# Editing a minibinder against a Paenibacillus putative methyltransferase

A tryptophan stands out on the surface of this target, a putative methyltransferase from Paenibacillus (possibly just one domain of it). The starting minibinder, 93 residues long, cradles that ring and also reaches across the target's strands. Every structure and binding effect here is a prediction from computer-built interfaces, with nothing measured.

Target: MGAKPIKRHFFTKDSVKHYSQIQRTGDILPKPARIIVSKDYWSDVGGWRGWETISIYDKKFEDWEYAYAVYDEILRRADPGSVKER

Starting binder: MLKKVRKALRALRDDGAKDAVIPLKSGSFIYILKLDDGAALVRPGKMGESVEEARERLLDLHEENPEQKPDALTKETEEKAVGFVMHLVAKHQ

Predicted structure:
């Protein structure tokens, strides 16, 4: 079974669009929590424009309470007023 | 892969398809969404992201960035669109 996000957010940091999620890892029982953050940027390759994304954080955790604290801290460091829940 | 990409883009342009998913060896995918005006939005998906989540994120990005104008998918732009999709394939495969 694929991983399912528990919380998802868009935010900016230094004016760069980010997407974050915290999810339950499926079959990885010792570290059941996973946080992923990516950057999205608008790109033009060969005259065609579209979105590109880069994963900048992908970490697993044994402890849900700690994982949520890390996730909240990531959002706290976002540009003021930019966090949107999805 | 190239034939698959062309087929997907032509289905969006000509055959009434509203979106396309191109699976990658990594387990990720490329998601393509046609807008009502004929423009196409392209984005790589992430591992574990559903197609519905990819659509939602792509629409959110589009709405949040009105200055970023996507290109129309036409016979004249097809090879450029193929080029962009193949760029994403190479990067995320």
């Amino acid at each position: 079974m694929g991983a399912k996000p528990i919380k998802r957010h868009f935010f900016t940091k230094d004016s760069v669009k980010h997407y974050s999620q915290i999810q339950r890892t499926g079959d990885i029982l010792p570290k059941p929590a996973r946080i992923i953050v990516s950057k999205d940027y608008w790109s033009d390759v060969g005259g065609w424009r579209g979105w590109e994304t880069i994963s900048i954080y992908d970490k697993k955790f044994e402890d849900w309470e700690y994982a949520y604290a890390v996730y909240d801290e990531i959002l706290r460091r976002a540009d003021p007023g930019s966090v949107k829940e999805r | 892969m190239l034939k698959k990409v062309r087929k997907a883009l032509r289905a969006l342009r000509d055959d009434g398809a509203k979106d396309a998913v191109i699976p990658l060896k990594s387990g990720s995918f490329i998601y393509i969404l046609k807008l009502d005006d004929g423009a196409a939005l392209v984005r790589p998906g992430k591992m574990g992201e559903s197609v519905e989540e990819a659509r939602e994120r792509l629409l959110d990005l589009h709405e949040e960035n009105p200055e970023q104008k996507p290109d129309a998918l036409t016979k004249e732009t097809e090879e450029k669109a193929v080029g962009f999709v193949m760029h994403l394939v190479a990067k995320h495969q």

The cradled tryptophan is target W48, with target W42 and W51 also in the interface. All edits are to the binder. Each is made on the working design, the best so far, and is carried forward only when predicted binding improves.

## Design 1: Q68A + D71N

Is Q68A + D71N predicted to give the target a stronger partner than the starting design?

Result: No, an equivalent one. Binder loop residue 68 loses its hydrogen bond to target W42. Neutral N71 gives up the salt bridge to target R49 but hydrogen-bonds to the backbone of target G47 and R49, which may compensate.

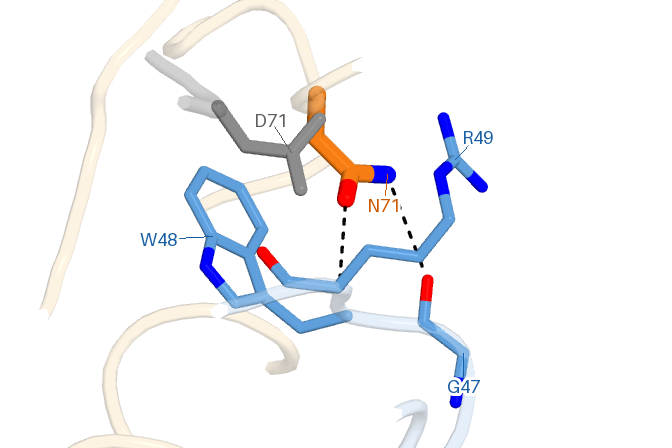
D71N beside target G47, W48 and R49, with the old side chain gray, the new one orange and target residues blue. Each close-up shows one of several predicted models, with close polar atoms joined by dashes; the description keeps to bonds found in a majority of the models.

## Design 2: Q68A

Is the Q68A variant expected to bind the target worse?

Result: No, about equally. Alanine still touches target W42, so the glutamine's hydrogen bond seems dispensable.

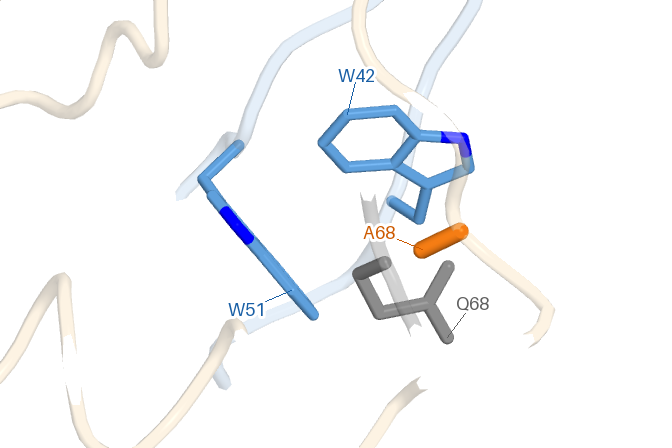
Q68A with target W42 and W51.

## Design 3: R43L

Is R43L predicted to bind less well than the working design?

Result: No, better binding is predicted. Both side chains, on the binder's third strand, rest against target W51, but uncharged leucine probably suits the ring better. Binder L41 also gains contact with target W42. R43L is carried forward.

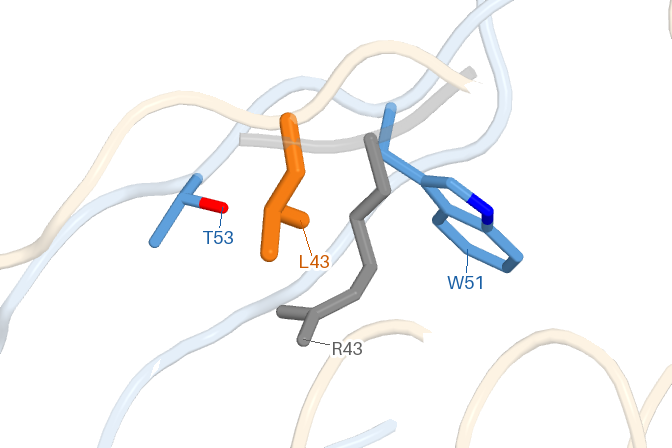
R43L with target W51 and T53.

## Design 4: E53D + R57M

Does E53D + R57M compromise predicted binding?

Result: No, it stays intact. On the binder's second helix, D53 loses a hydrogen bond to target Q23. M57 keeps contact with target Y19 but drops the salt bridge to target D40 and the hydrogen bond to target T53. Binder V42 loses its backbone bond to target W51 too. The contacts do not explain the tolerance.

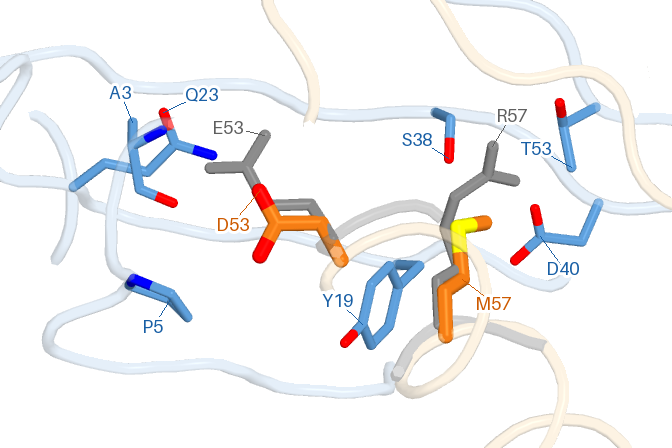
R57M and E53D with target A3, P5, Y19, Q23, D40 and T53.

## Design 5: E49Q + E64Y

Does E49Q + E64Y give the target a stronger partner in the model?

Result: No, a comparable one. Binder loop position 49 only grazes the target either way. Y64, on the second helix, trades salt bridges with target K84 and R86 for contact with target S15 and K17, perhaps an even exchange.

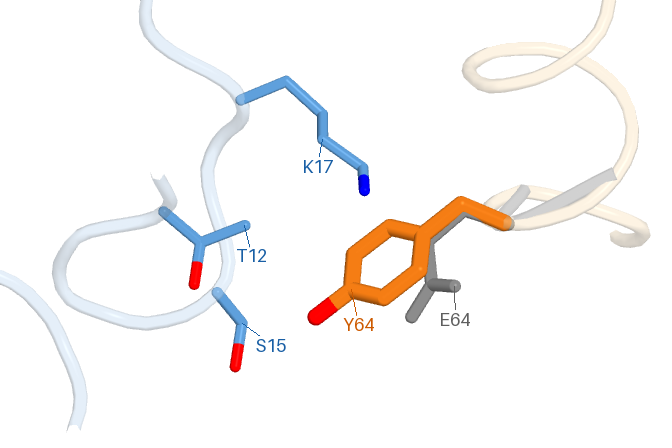
E64Y with target T12, S15 and K17, the old binder overlaid on the new pose.

## Design 6: E53D

Is the E53D variant predicted to bind worse?

Result: No, about the same. The shorter acid only brushes the target, so the glutamate's hydrogen bond to target Q23 appears to matter little.

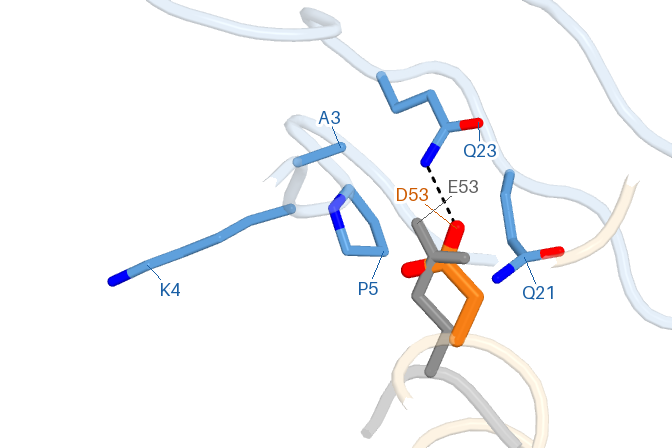
E53D with target A3, K4, P5, Q21 and Q23.

## Design 7: L58R + L61Q

Is L58R + L61Q expected to bind less well than the working design?

Result: Yes, weaker binding is predicted. Both second-helix leucines lie against target W51. Their replacements still reach it, and Q61 hydrogen-bonds to target D40, but binder L41 and L43 lose their tryptophan contacts. Polar groups probably disrupt this hydrophobic cluster, though either edit could be responsible.

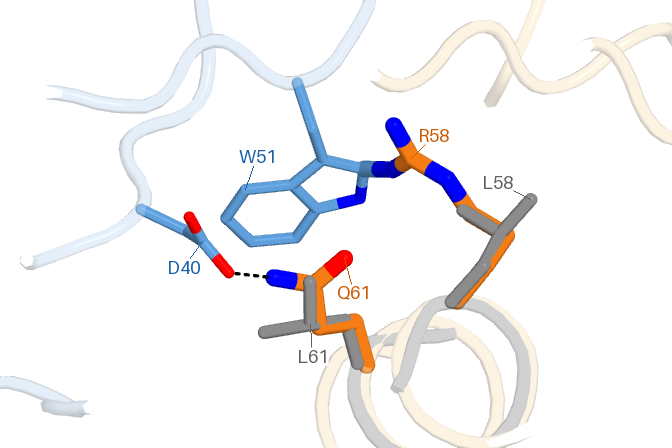
L61Q and L58R with target D40 and W51, the old binder overlaid on the new pose.

## Design 8: K46H + Q68A

Does K46H + Q68A compromise binding in the model?

Result: It doesn't; it strengthens predicted binding. In the loop after the third strand, H46 gives up lysine's hydrogen bond to target S38 and lies against target Y19 and T53. Binder M47 gains a backbone hydrogen bond to target Q21, and A68 still touches target W42. Q68A was neutral earlier, which points toward the histidine without isolating it. Both edits are carried forward.

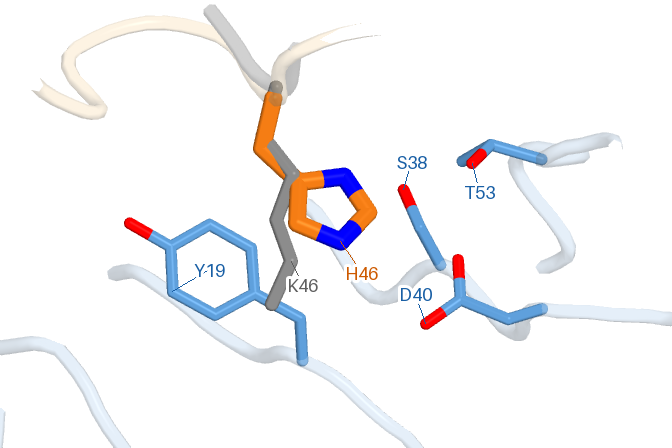
K46H with target Y19, S38, D40 and T53, the old binder overlaid on the new pose.

## Design 9: M47L

Is M47L predicted to make a stronger partner for the target?

Result: No, an equivalent one. This loop residue bonds to target Q21 through its backbone, which leucine does equally well.

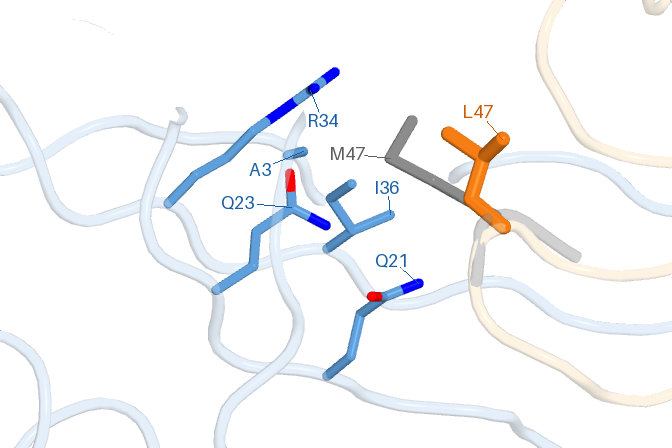
M47L with target A3, Q21, Q23, R34 and I36.

## Design 10: R57H

Is the R57H variant expected to bind worse?

Result: Yes, worse. Histidine replaces the salt bridge to target D40 with a hydrogen bond and touches target Y19 instead of F10. Binder A40 and L43 lose their tryptophan contacts. Since methionine was tolerated in design 4, lost charge alone is an unlikely cause; the short, rigid ring may fit poorly.

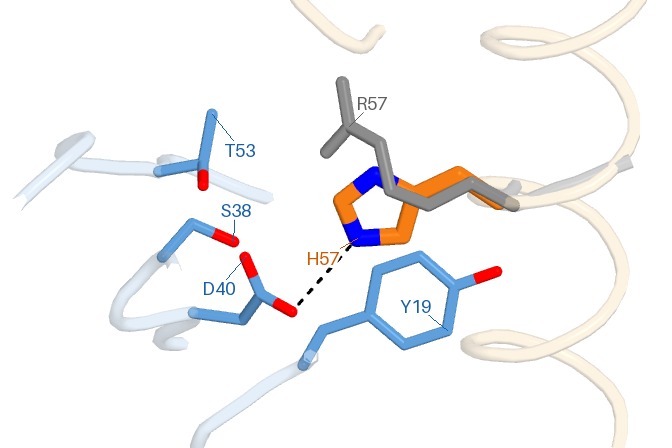
R57H with target Y19, S38, D40 and T53, the old binder overlaid on the new pose.

## Design 11: A68D + K80S

Is A68D + K80S expected to bind less well than the working design?

Result: Yes, weaker binding is predicted. D68 sets a charge against target W42. S80, on the binder's third helix, keeps contact with target W48 but no longer reaches target G47. This pair alone cannot show which edit is costly.

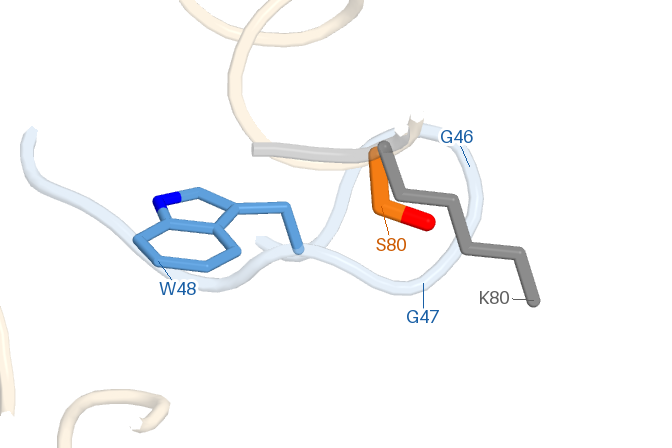
K80S with target G46, G47 and W48.

## Design 12: F84Y

Does F84Y compromise predicted binding?

Result: No, it holds. This third-helix ring stays against target V45, W48 and G50. Tyrosine loses contact with target S43 and R49 but hydrogen-bonds to the backbone of target G50 and W51, apparently breaking even.

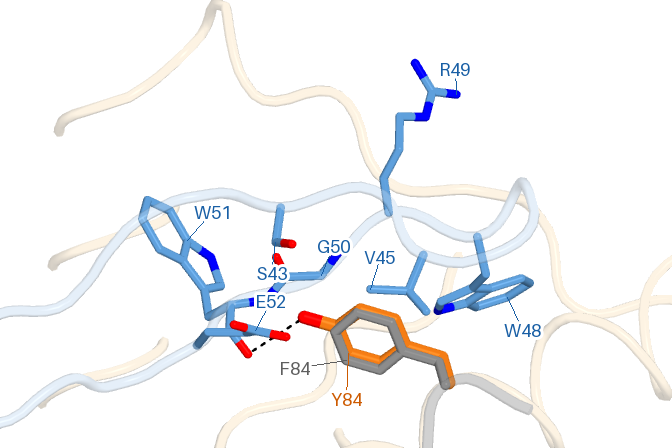
F84Y with target S43, V45 and W48 through E52.

## Design 13: D71Y + F84S

Does D71Y + F84S give the target a stronger partner in the model?

Result: No, a weaker one. Y71 touches target W48 and R49 without a salt bridge. S84 bonds to the backbone of target R49 but leaves target S43, V45 and G50, while binder A40 and L73 lose target W48. The missing ring is a plausible cause, though the edits are not separated.

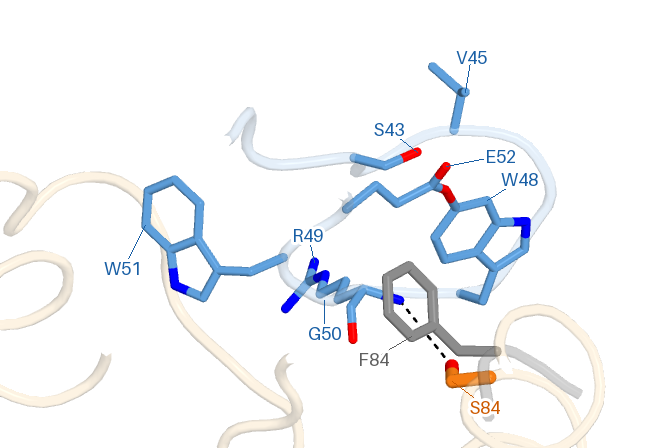
F84S with target S43, V45 and W48 through E52.

## Design 14: D71K

Is the D71K variant predicted to bind worse?

Result: No, about equally. Lysine loses the salt bridge and hydrogen bond to target R49, yet lies along it and target W48. Tolerance of reversed charge suggests that F84S was the likelier problem in design 13.

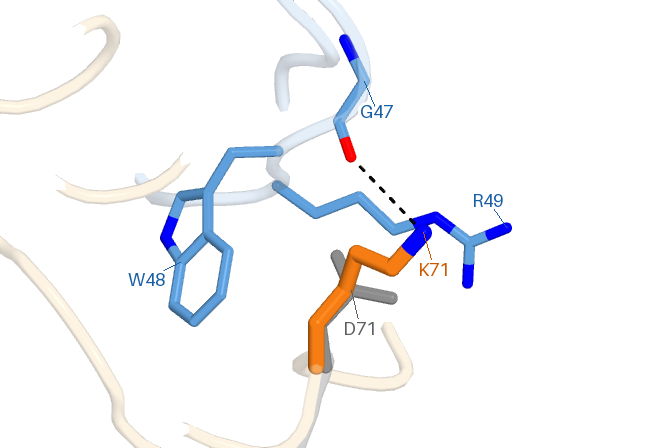
D71K with target G47, W48 and R49.

## Design 15: G48N

Is G48N expected to bind less well than the working design?

Result: No, better binding is expected. This binder loop residue keeps its backbone hydrogen bond to target R8. The new side chain touches target P5 and hydrogen-bonds to target Q21, which probably explains the gain. G48N is carried forward.

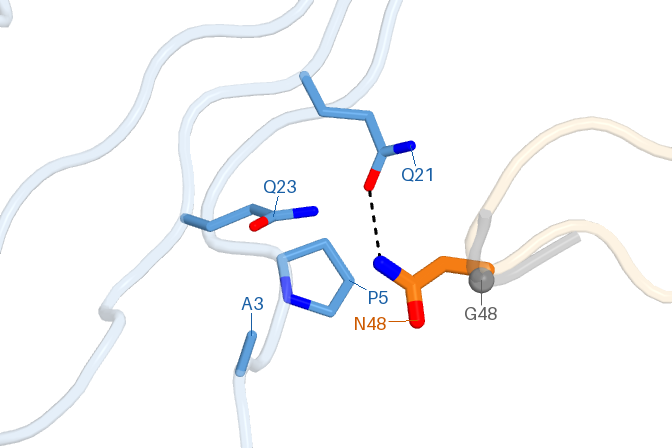
G48N with target A3, P5, Q21 and Q23.

## Design 16: K80S

Does K80S compromise binding in the model?

Result: No, predicted binding is intact. Serine again keeps target W48 and loses target G47. Although the working design has since changed, this suggests that A68D caused the loss in design 11.

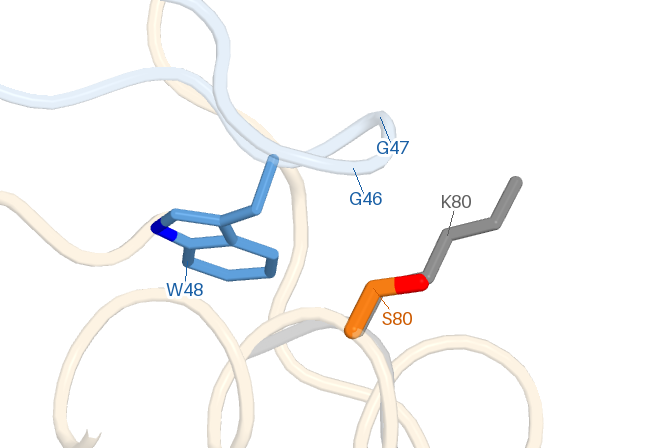
K80S with target G46, G47 and W48.

## Design 17: M47P + E53D

Is M47P + E53D predicted to give the target a stronger partner?

Result: Yes, a stronger one, in a shifted pose. Residue 47's backbone hydrogen bond moves from target Q21 to R34. D53 exchanges a salt bridge with target R8 for contact with target P5 and Q23, and binder H46 moves onto target I36. Proline may stiffen the loop usefully, but it is untested alone, and the previously neutral E53D could help in this pose. Both edits are carried forward.

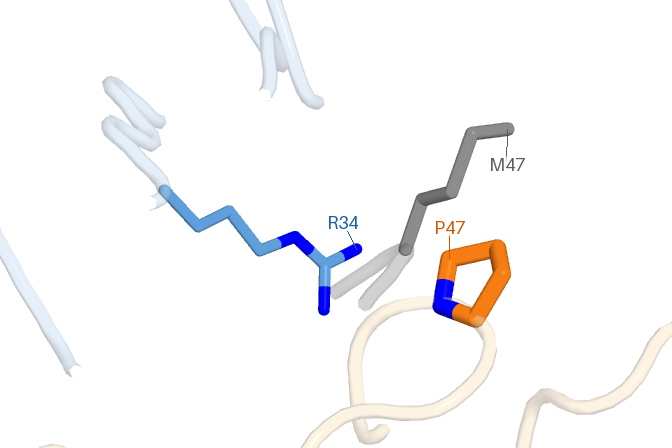
M47P with target R34, the old binder overlaid on the new pose.

## Design 18: H46Q

Is the H46Q variant expected to bind worse?

Result: Yes, far worse. Glutamine leaves target I36 and hydrogen-bonds to target S38, as lysine once did. A flat ring may suit this surface better than a flexible polar chain, though the contacts hardly explain so large a drop.

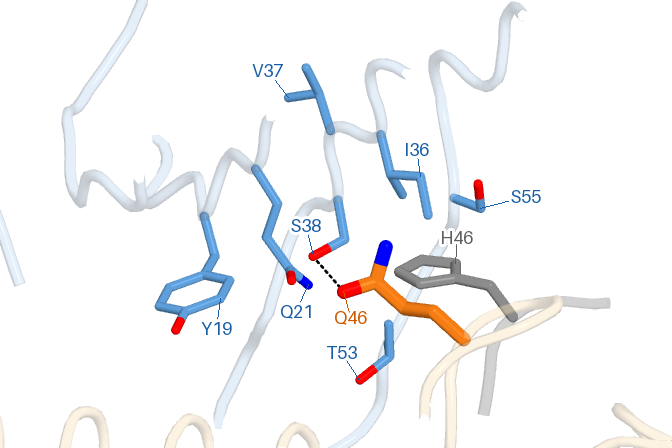
H46Q with target Y19, Q21, I36, S38, T53 and S55.

## Design 19: E63D

Is E63D predicted to bind less well than the working design?

Result: No, comparable binding is predicted. Either acid at this second-helix position forms a salt bridge with target R86, so length seems unimportant.

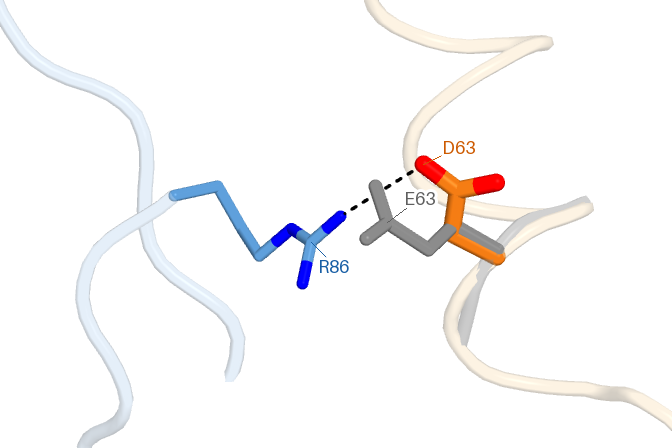
E63D with target R86.

## The final design

Design 17 is the best overall, carrying R43L + K46H + M47P + G48N + E53D + Q68A. It is predicted to bind far better than the start, and its modelled interface is confident.

Final binder: MLKKVRKALRALRDDGAKDAVIPLKSGSFIYILKLDDGAALVLPGHPNESVEDARERLLDLHEENPEAKPDALTKETEEKAVGFVMHLVAKHQ

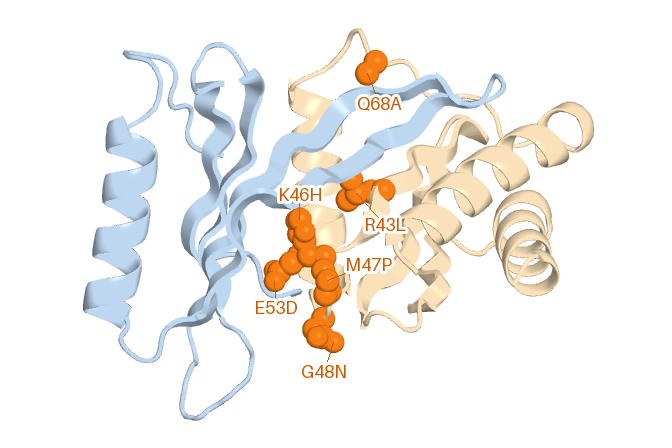
The final complex, target pale blue and binder pale orange, with side chains that differ from the start as orange spheres.

## What this target wants

The predictions favor hydrophobic cover for the target's tryptophans. Binder L43, L58 and L61 meet target W51, while binder L41 and A68 meet target W42. Binder L73, T77, A81 and F84 cradle target W48, with either phenylalanine or tyrosine suiting position 84.

In the loop after the binder's third strand, they favor histidine at 46, asparagine at 48, and proline at 47 paired with aspartate at 53. Arginine at binder 57 faces target D40, and acids on the same helix face target K84 and R86. Several salt bridges appear negotiable, however, and binder positions 63, 71 and 80 tolerate change.

The predictions argue most strongly against glutamine at binder 46, and also against histidine at 57. Less certainly, because these edits come in pairs, they disfavor polar replacements at 58 and 61, aspartate at 68 and loss of the ring at 84.